The target is a nuclear transport factor 2 family protein from Hydrotalea.

Target sequence: MRQSIIKCKYLIIISLASCVYIQTYAQPINRKNLRETKKFLKFIRATEFNGYNFLKIENYLCNKNLFSGVILSGNGTYGLSNEEKIFLQKHFKDTSKYIINKHFLKNIEFVNENDSNYWKLSKPIFLRNYSICIFSFESIIKPEGSEEWTYMYKKENRKWSKLFPMAEIRYY

Starting minibinder sequence: MKALRIKVNLIPDPIKTVAIYLAKDGKPLKFVLEEKYEGGETTFVIELNEEALNRDLDATQVLYVVITKSGEVYEFVVPIRR

Predicted starting complex, target first:
């Protein structure tokens, strides 16, 4: 009787560890991720960029040279677990581009070589089953200016809101 | 790049010092400055000018090392755009 209880406790511990490991790999590029990305960016378009009749952006989402200044060391930073920080570190290093079209967001224009003022957008990085999002965006002001923001967002009752700033950087 | 201004929020403990290095691949190459904080701040804003950013032209990053009053250490990097 005590022997079988001990075996059940060990099985529960192993199962919990497996669940944590699986959650670390929870953001593959798939249809759900794309759908959630579109929903999140629709929210961003309506909030962070609501002052633009037409928003000038790159024709892709990419993490390269974004997320600057975000702390991924130390315990409890941003209320994130160490596993979540490792996940973010991996995604911050992702240099792949996700190509978007002109209908991806409302009233967007793609940057061309003559533009001196436009925005770079990261891929939204989702945590906790698409209830937390880390997102970075940068205003490019040629020839040599930019400002970069990285925020954490939270979804409650199917609505996104800004939670807090993680980093703000100005280059000039 | 003429200057770099950074604001970092949500250091989880009150800040004691922020030390800044020029770095490559996350490793410090050249000390730039250190700032001390007395007032229980959990954020900082520091601007580095062109002279500071160019003290070591082999550097590809600015490394920030934050020590809290409790002795915790937080580190992050920002690329140098040349």
């Amino acid at each position: 009787m005590r022997q079988s209880i001990i075996k059940c406790k060990y099985l529960i511990i192993i199962s919990l560890a497996s669940c944590v490991y699986i959650q670390t790999y929870a953001q593959p590029i798939n249809r759900k991720n794309l759908r959630e990305t579109k929903k999140f960016l629709k929210f961003i378009r309506a909030t962070e960029f609501n002052g633009y009749n037409f928003l000038k952006i790159e024709n892709y989402l990419c993490n390269k040279n974004l997320f600057s200044g975000v702390i991924l060391s130390g315990n409890g930073t941003y209320g994130l677990s160490n596993e979540e920080k490792i996940f973010l570190q991996k995604h911050f290093k992702d240099t792949s581009k996700y190509i978007i079209n002109k209908h991806f967001l409302k009233n967007i224009e793609f940057v061309n070589e003559n533009d001196s003022n436009y925005w770079k957008l990261s891929k939204p990085i989702f945590l906790r089953n698409y209830s937390i999002c880390i997102f970075s965006f940068e205003s490019i002001i040629k020839p040599e200016g930019s400002e970069e923001w990285t925020y954490m967002y939270k979804k409650e009752n199917r609505k996104w809101s800004k939670l807090f700033p993680m980093a703000e950087i100005r280059y000039y | 790049m003429k200057a770099l201004r950074i604001k970092v929020n949500l250091i989880p403990d009150p800040i004691k010092t922020v030390a800044i290095y020029l770095a490559k691949d996350g490793k410090p190459l050249k000390f730039v400055l250190e700032e001390k904080y007395e007032g229980g701040e959990t954020t900082f804003v520091i601007e580095l000018n062109e002279e500071a950013l160019n003290r070591d032209l082999d550097a590809t990053q600015v490394l920030y090392v934050v020590i809290t009053k409790s002795g915790e250490v937080y580190e992050f990097v920002v690329p140098i755009r040349r």

All structures and binding effects described here are computed predictions, and none has been measured in an experiment.

Round 1 makes the replacements V78->H and R81->L in the starting binder, our first parent. V78, on strand 6, rests against target I169 and Y171. Binder loop residue R81 forms a salt bridge with target E138, hydrogen-bonds to S146 and lies against Y171. Should the binder carry both replacements, its predicted affinity will fall sharply. The model cannot place this variant reliably, so there are no new contacts to inspect. Putting a polar ring on a nonpolar patch and removing a charge pair could each contribute.

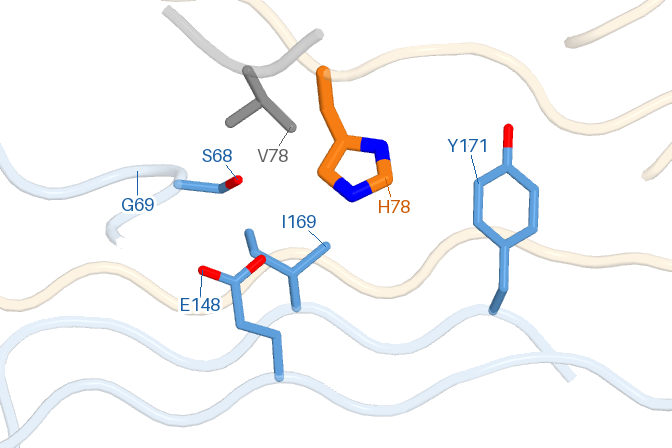
V78->H near target I169 and Y171, with the old side chain gray, the new one orange and target residues blue. Here and below, any dashes link polar atoms that lie close in one sampled model; a bond that most other predictions lack is treated as absent in the text.

Round 2 changes strand 1, where A3 touches target Y172 and pairs with its backbone, and L4 leans on target Y171. A3->L and L4->Y likely make a much poorer binder than the parent. Again no trustworthy bound arrangement emerges. The larger side chains may crowd the target's terminal residues, but that is a guess.

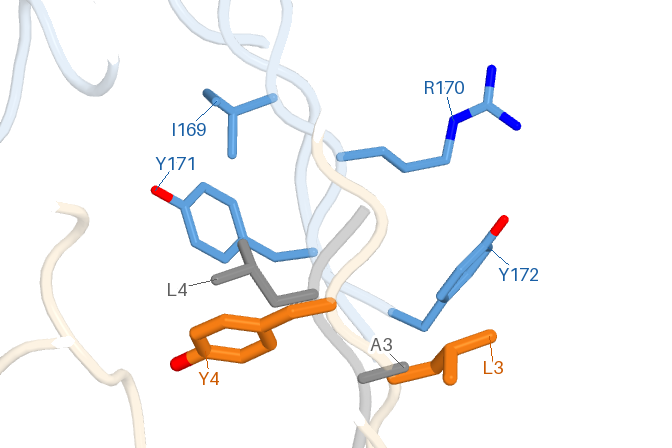
A3->L and L4->Y beside target Y171 and Y172.

Round 3 tries D13->L at a binder loop position with no stable target contact. According to the structural model, this greatly increases binding, and the variant becomes the parent. L13 settles against target G74, while binder I11 and P12 gain contacts with target Y78 and T77, respectively, although some packing by binder K2 and Y74 is lost. Leucine sheds water more cheaply than charged aspartate, which probably lets this loop lie against the target's loop.

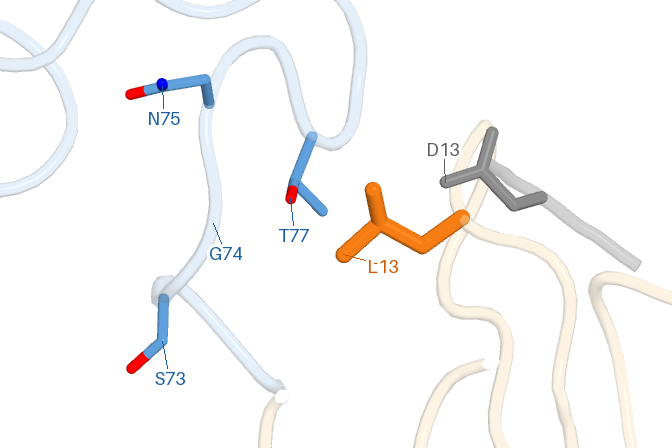
D13->L beside target G74 and T77.

Round 4 combines K2->Y and L10->F. Binder K2 pairs with the backbone of target Y172, and L10, just past strand 1, touches target I71. For binding, the pair is predicted to be very harmful. Y2 touches Y172 without the backbone bond, and F10 still meets I71, but the binder shifts. It gains polar contacts in and just beyond strand 6 and loses packing at M1, A3 and K7. Perhaps one or both rings cannot fit the parent's arrangement.

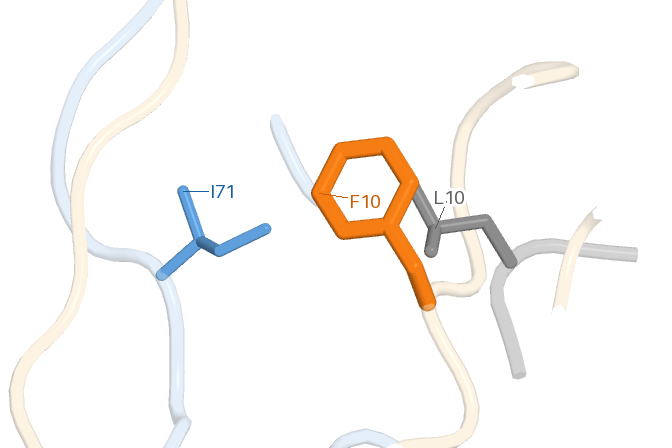
L10->F at target I71, with the old binder laid onto the new pose.

Round 5 brings V8->I on strand 1 and F76->V on strand 6. Both old residues touch target G69, and V8 also touches target I71. This variant's engagement with the target is expected to intensify, and it becomes the parent. Both new side chains contact G69 and I71, and binder K7 gains a salt bridge with target E168. Enlarging one side chain while shrinking the other may improve their joint fit over this patch, though neither can be credited alone.

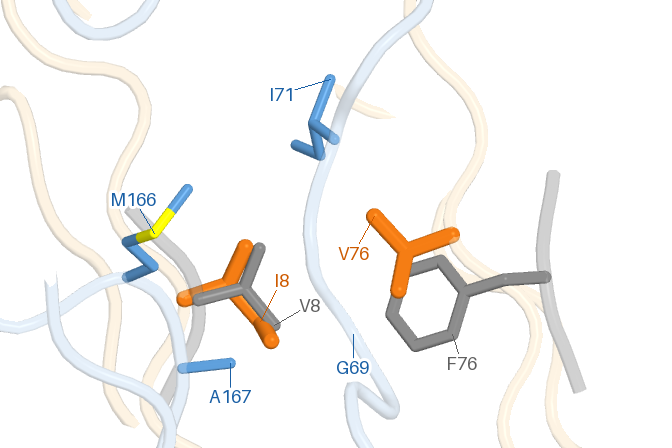
V8->I and F76->V around target G69 and I71.

Round 6 places I6->F and N9->H on strand 1. I6 touches target I169, while N9 hydrogen-bonds with target Y78 and the backbones of P165 and M166. Engineered into the parent, these replacements loosen predicted binding. F6 keeps I169 and reaches target G69, but H9 merely rests on P165, and binder L13, E47 and P79 lose contacts too. Asparagine's small amide may suit this stretch of backbone better than a ring does.

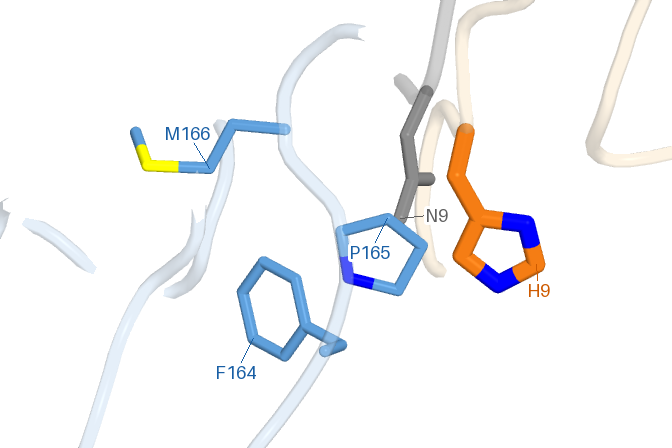
N9->H beside target F164, P165 and M166.

Round 7 tests A3->P and K7->E, also on strand 1. A3 pairs with the backbone of target Y172, and K7 holds target E168 through both backbone pairing and its salt bridge. Should the binder carry these, its modelled affinity will drop steeply. P3 makes no lasting contact, neighboring K2 loses its backbone bond, and E7 leaves E168 for a salt bridge with target R170. Proline has no backbone NH and glutamate would repel E168, so either could disrupt the strand pairing.

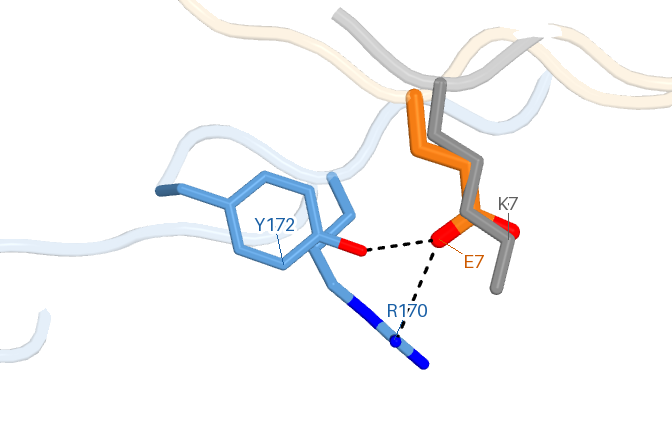
K7->E near target R170 and Y172, with the old binder laid onto the new pose.

Round 8 makes P12->L alone, at a binder loop position that only grazes target G76, T77 and Y78. The computed effect on binding is severely harmful. L12 finds no steady partner, binder I11 loses its backbone bond to Y78, binder L13 leaves T77, and the K7 salt bridge opens. Proline restricts the backbone, so it probably shapes the loop for its neighbors. A residue can matter while touching very little.

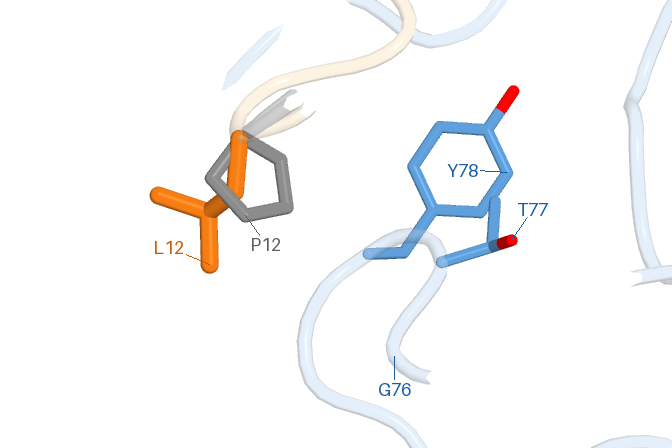
P12->L beside target G76, T77 and Y78.

Round 9 pairs I6->Q with R81->W. Binder I6 sits on target I169, and R81 engages target E138, S146 and Y171. In the prediction, this variant's engagement fades markedly. Q6 still touches I169 and W81 still touches Y171, but the E138 salt bridge and S146 hydrogen bond disappear. Tryptophan cannot supply arginine's charge, and glutamine is a polar partner for isoleucine, so both may be costly.

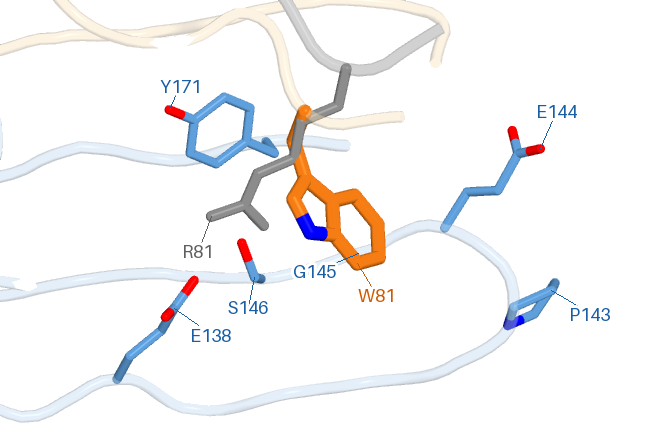
R81->W among target E138, S146 and Y171.

Round 10 tries I11->D with R81->K. Binder I11 pairs with the backbone of target Y78 and nestles against Y78 and F164, while R81 has the partners just described. Built into the parent, the replacements are expected to loosen binding. K81 retains arginine's contacts, whereas D11 keeps the backbone bond but loses its packing with both aromatic residues. That points toward lost nonpolar contact at position 11, without clearing the lysine.

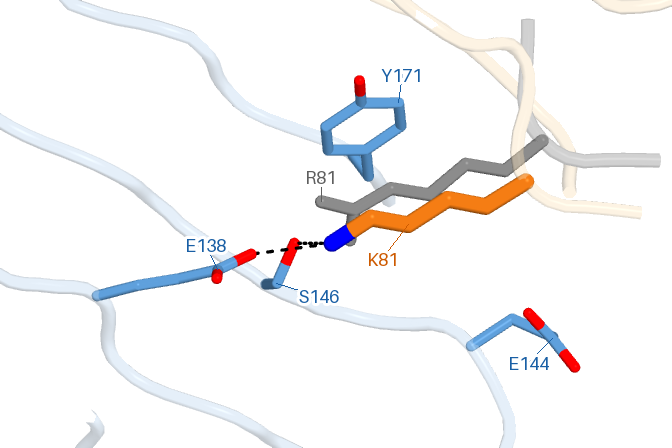
R81->K among target E138, S146 and Y171.

Round 11 makes L4->K on strand 1, where leucine lies against target Y171. With lysine here, predicted affinity falls. K4 still reaches Y171, but binder M1 loses that residue, binder K2 loses its backbone bond to target Y172, and the K7 salt bridge goes. A flexible, charged side chain probably anchors the start of the strand less well than leucine.

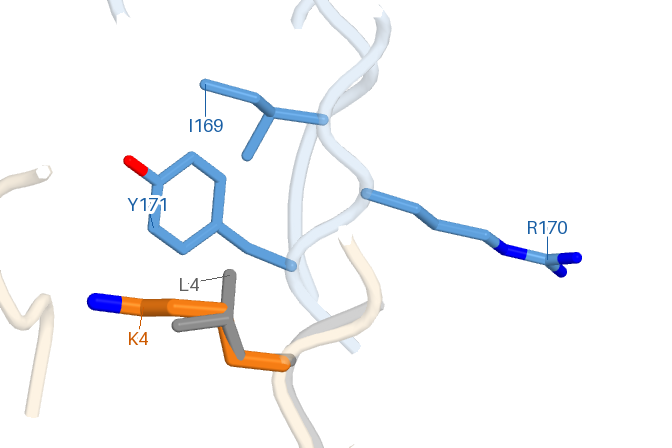
L4->K beside target I169, R170 and Y171.

Round 12 combines K7->R and N9->Y. Binder K7 holds target E168, and N9 bonds with target Y78, P165 and M166. The result is predicted to be a far poorer binder than the parent. R7 preserves lysine's interactions. Y9 spreads across target P165 through E168 but gives up the hydrogen bond to P165, while binder I11 and P79 also lose contacts. Broader packing apparently does not repay the loss of a well-placed hydrogen bond, though R7 is not tested separately.

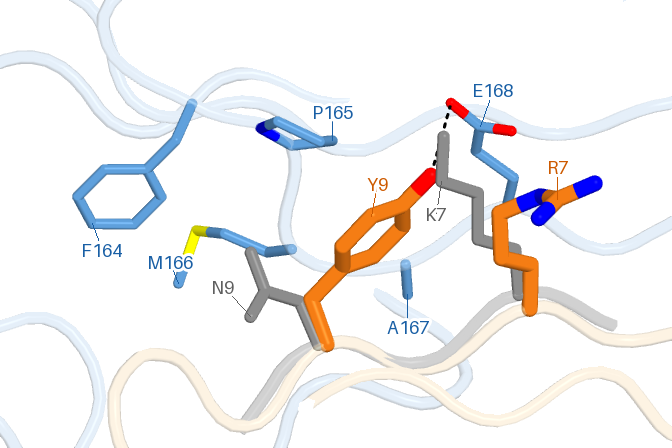
N9->Y and K7->R along target F164 through E168.

Round 13 introduces R5->L and I8->Y on strand 1. R5 pairs with the backbone of target R170, and I8 covers target G69 and I71. According to the model, binding decreases greatly. L5 keeps the pairing and Y8 adds target V70, but the binder moves. Its N9 loses the bonds to target P165 and M166, and its R81 ends up near the like-charged target K120. Tyrosine may be too bulky for this position.

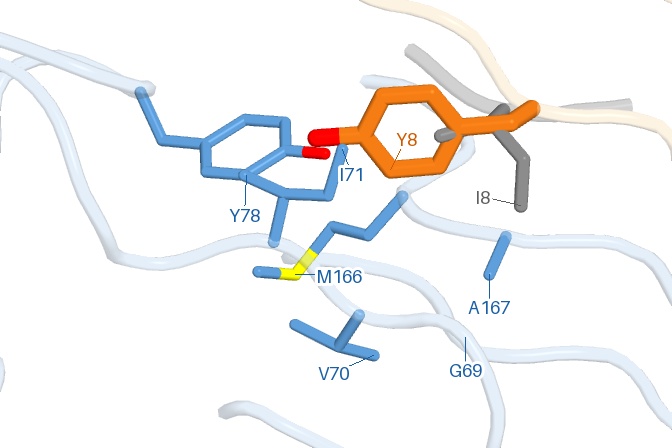
I8->Y against target G69, V70 and I71.

Round 14 makes M1->F and N9->M. At the binder's tip, M1 touches target Y171, while N9 makes its hydrogen bonds to target Y78, P165 and M166. For modelled binding, the combination is highly damaging. F1 only brushes target E144, M9 has no stable contact, and binder I11 stops packing against Y78. The result again suggests a need for asparagine at position 9, although the change at the tip may share the blame.

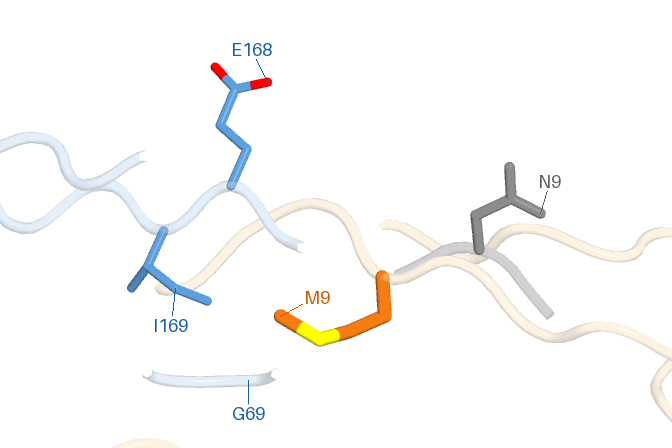
N9->M with target G69, E168 and I169, the old binder laid onto the new pose.

Round 15 joins A3->L with I8->A on strand 1. A3 pairs with target Y172, and I8 rests on target G69 and I71. This variant's engagement is expected to weaken substantially. L3 keeps alanine's contacts, whereas A8 scarcely reaches the target. Alanine plausibly leaves a gap that isoleucine fills, though a cost from L3 cannot be excluded.

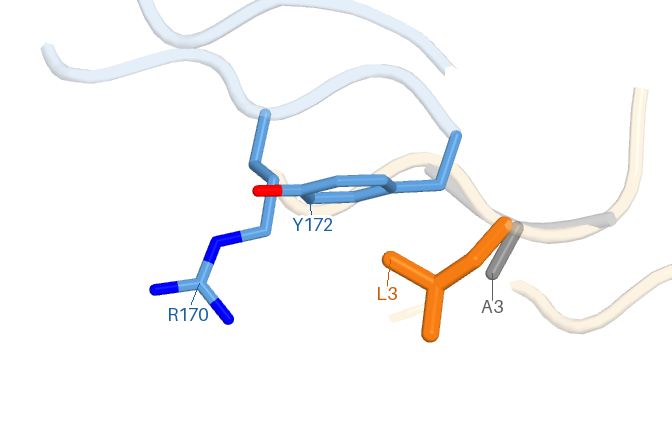
A3->L beside target R170 and Y172.

Round 16 tests I11->F in the binder loop, where isoleucine contacts target Y78 and F164. Engineered into the parent, it roughly preserves predicted binding, and the parent is kept. F11 retains the backbone bond to Y78 and the packing against F164. It loses the packing against Y78, while binder P12 gains target T77. Set beside the aspartate variant, this suggests that nonpolar contact with F164 matters more than exact shape.

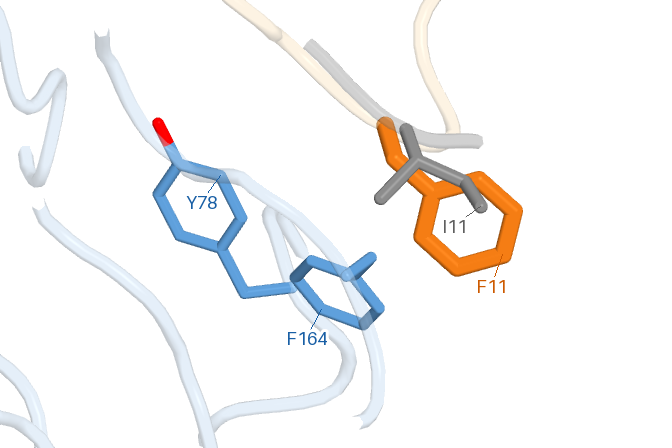
I11->F beside target Y78 and F164.

Round 17 makes P12->V and V78->I. Binder P12 skims target G76 through Y78, and V78 sits on target I169 and Y171. Should the binder carry both, its computed affinity will fall a long way. I78 keeps its partners and adds target S68, while V12 just grazes G76. As with leucine at position 12, binder I11 loses its backbone bond and L13 leaves target T77, so the missing proline is the likelier cause.

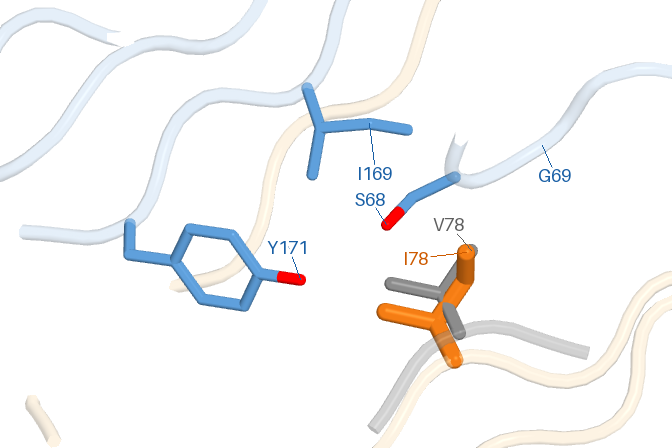
V78->I near target S68, I169 and Y171.

Round 18 combines I6->V on strand 1 with Y74->H on strand 6. I6 touches target I169, and Y74 lies over target I71, S73 and G74. Together they are predicted to make a better binder than the parent, and both are carried forward. V6 keeps I169, while H74 stays against I71 and G74 and hydrogen-bonds to the backbone of S73. That bond may explain the gain, although valine could contribute. The K7 salt bridge is lost here too, so it appears dispensable.

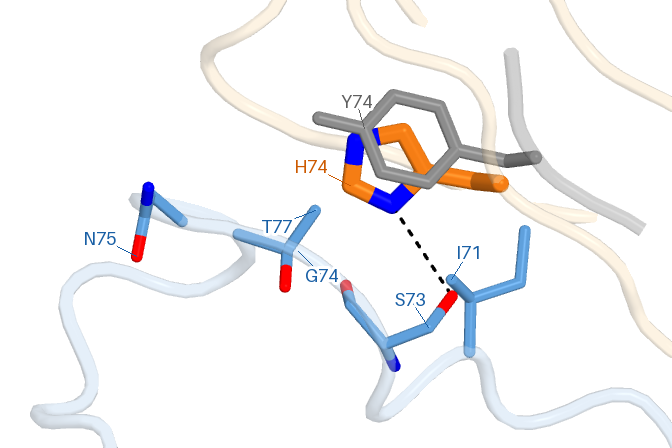
Y74->H beside target I71, S73 and G74.

The best design overall comes from round 18 and is predicted to bind far better than the start. It carries I6->V, V8->I, D13->L, Y74->H and F76->V.

Final sequence: MKALRVKINLIPLPIKTVAIYLAKDGKPLKFVLEEKYEGGETTFVIELNEEALNRDLDATQVLYVVITKSGEVHEVVVPIRR

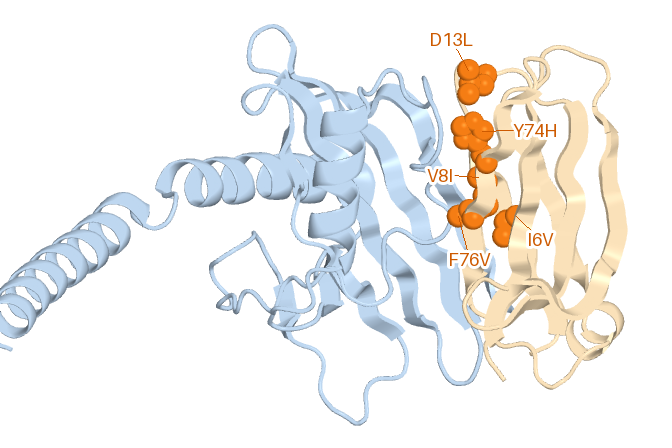
The final complex, with the target pale blue, the binder pale orange and side chains that differ from the start as orange spheres.

The predictions favor a binder whose first strand pairs backbone to backbone along target M166 through Y172, supported by modest nonpolar side chains. These are leucine at binder position 4 against target Y171, valine at 6 and 78 against I169, and isoleucine at 8 with valine at 76 over G69 and I71. In the loop after that strand, they favor a hydrophobic residue at 11 facing target F164, proline at 12, and leucine at 13 near target T77. The preferred polar anchors are binder N9 for the backbone around target P165, H74 for the backbone of target S73, and R81 for target E138 and S146.

Many of these preferences rest on paired replacements, so the clearest evidence concerns positions 4, 11, 12 and 13. With that caution, the predictions argue against charge at 4, 11 or 13, proline within the paired strand, very large or very small side chains at 8, and giving up N9, P12 or the positive charge at 81.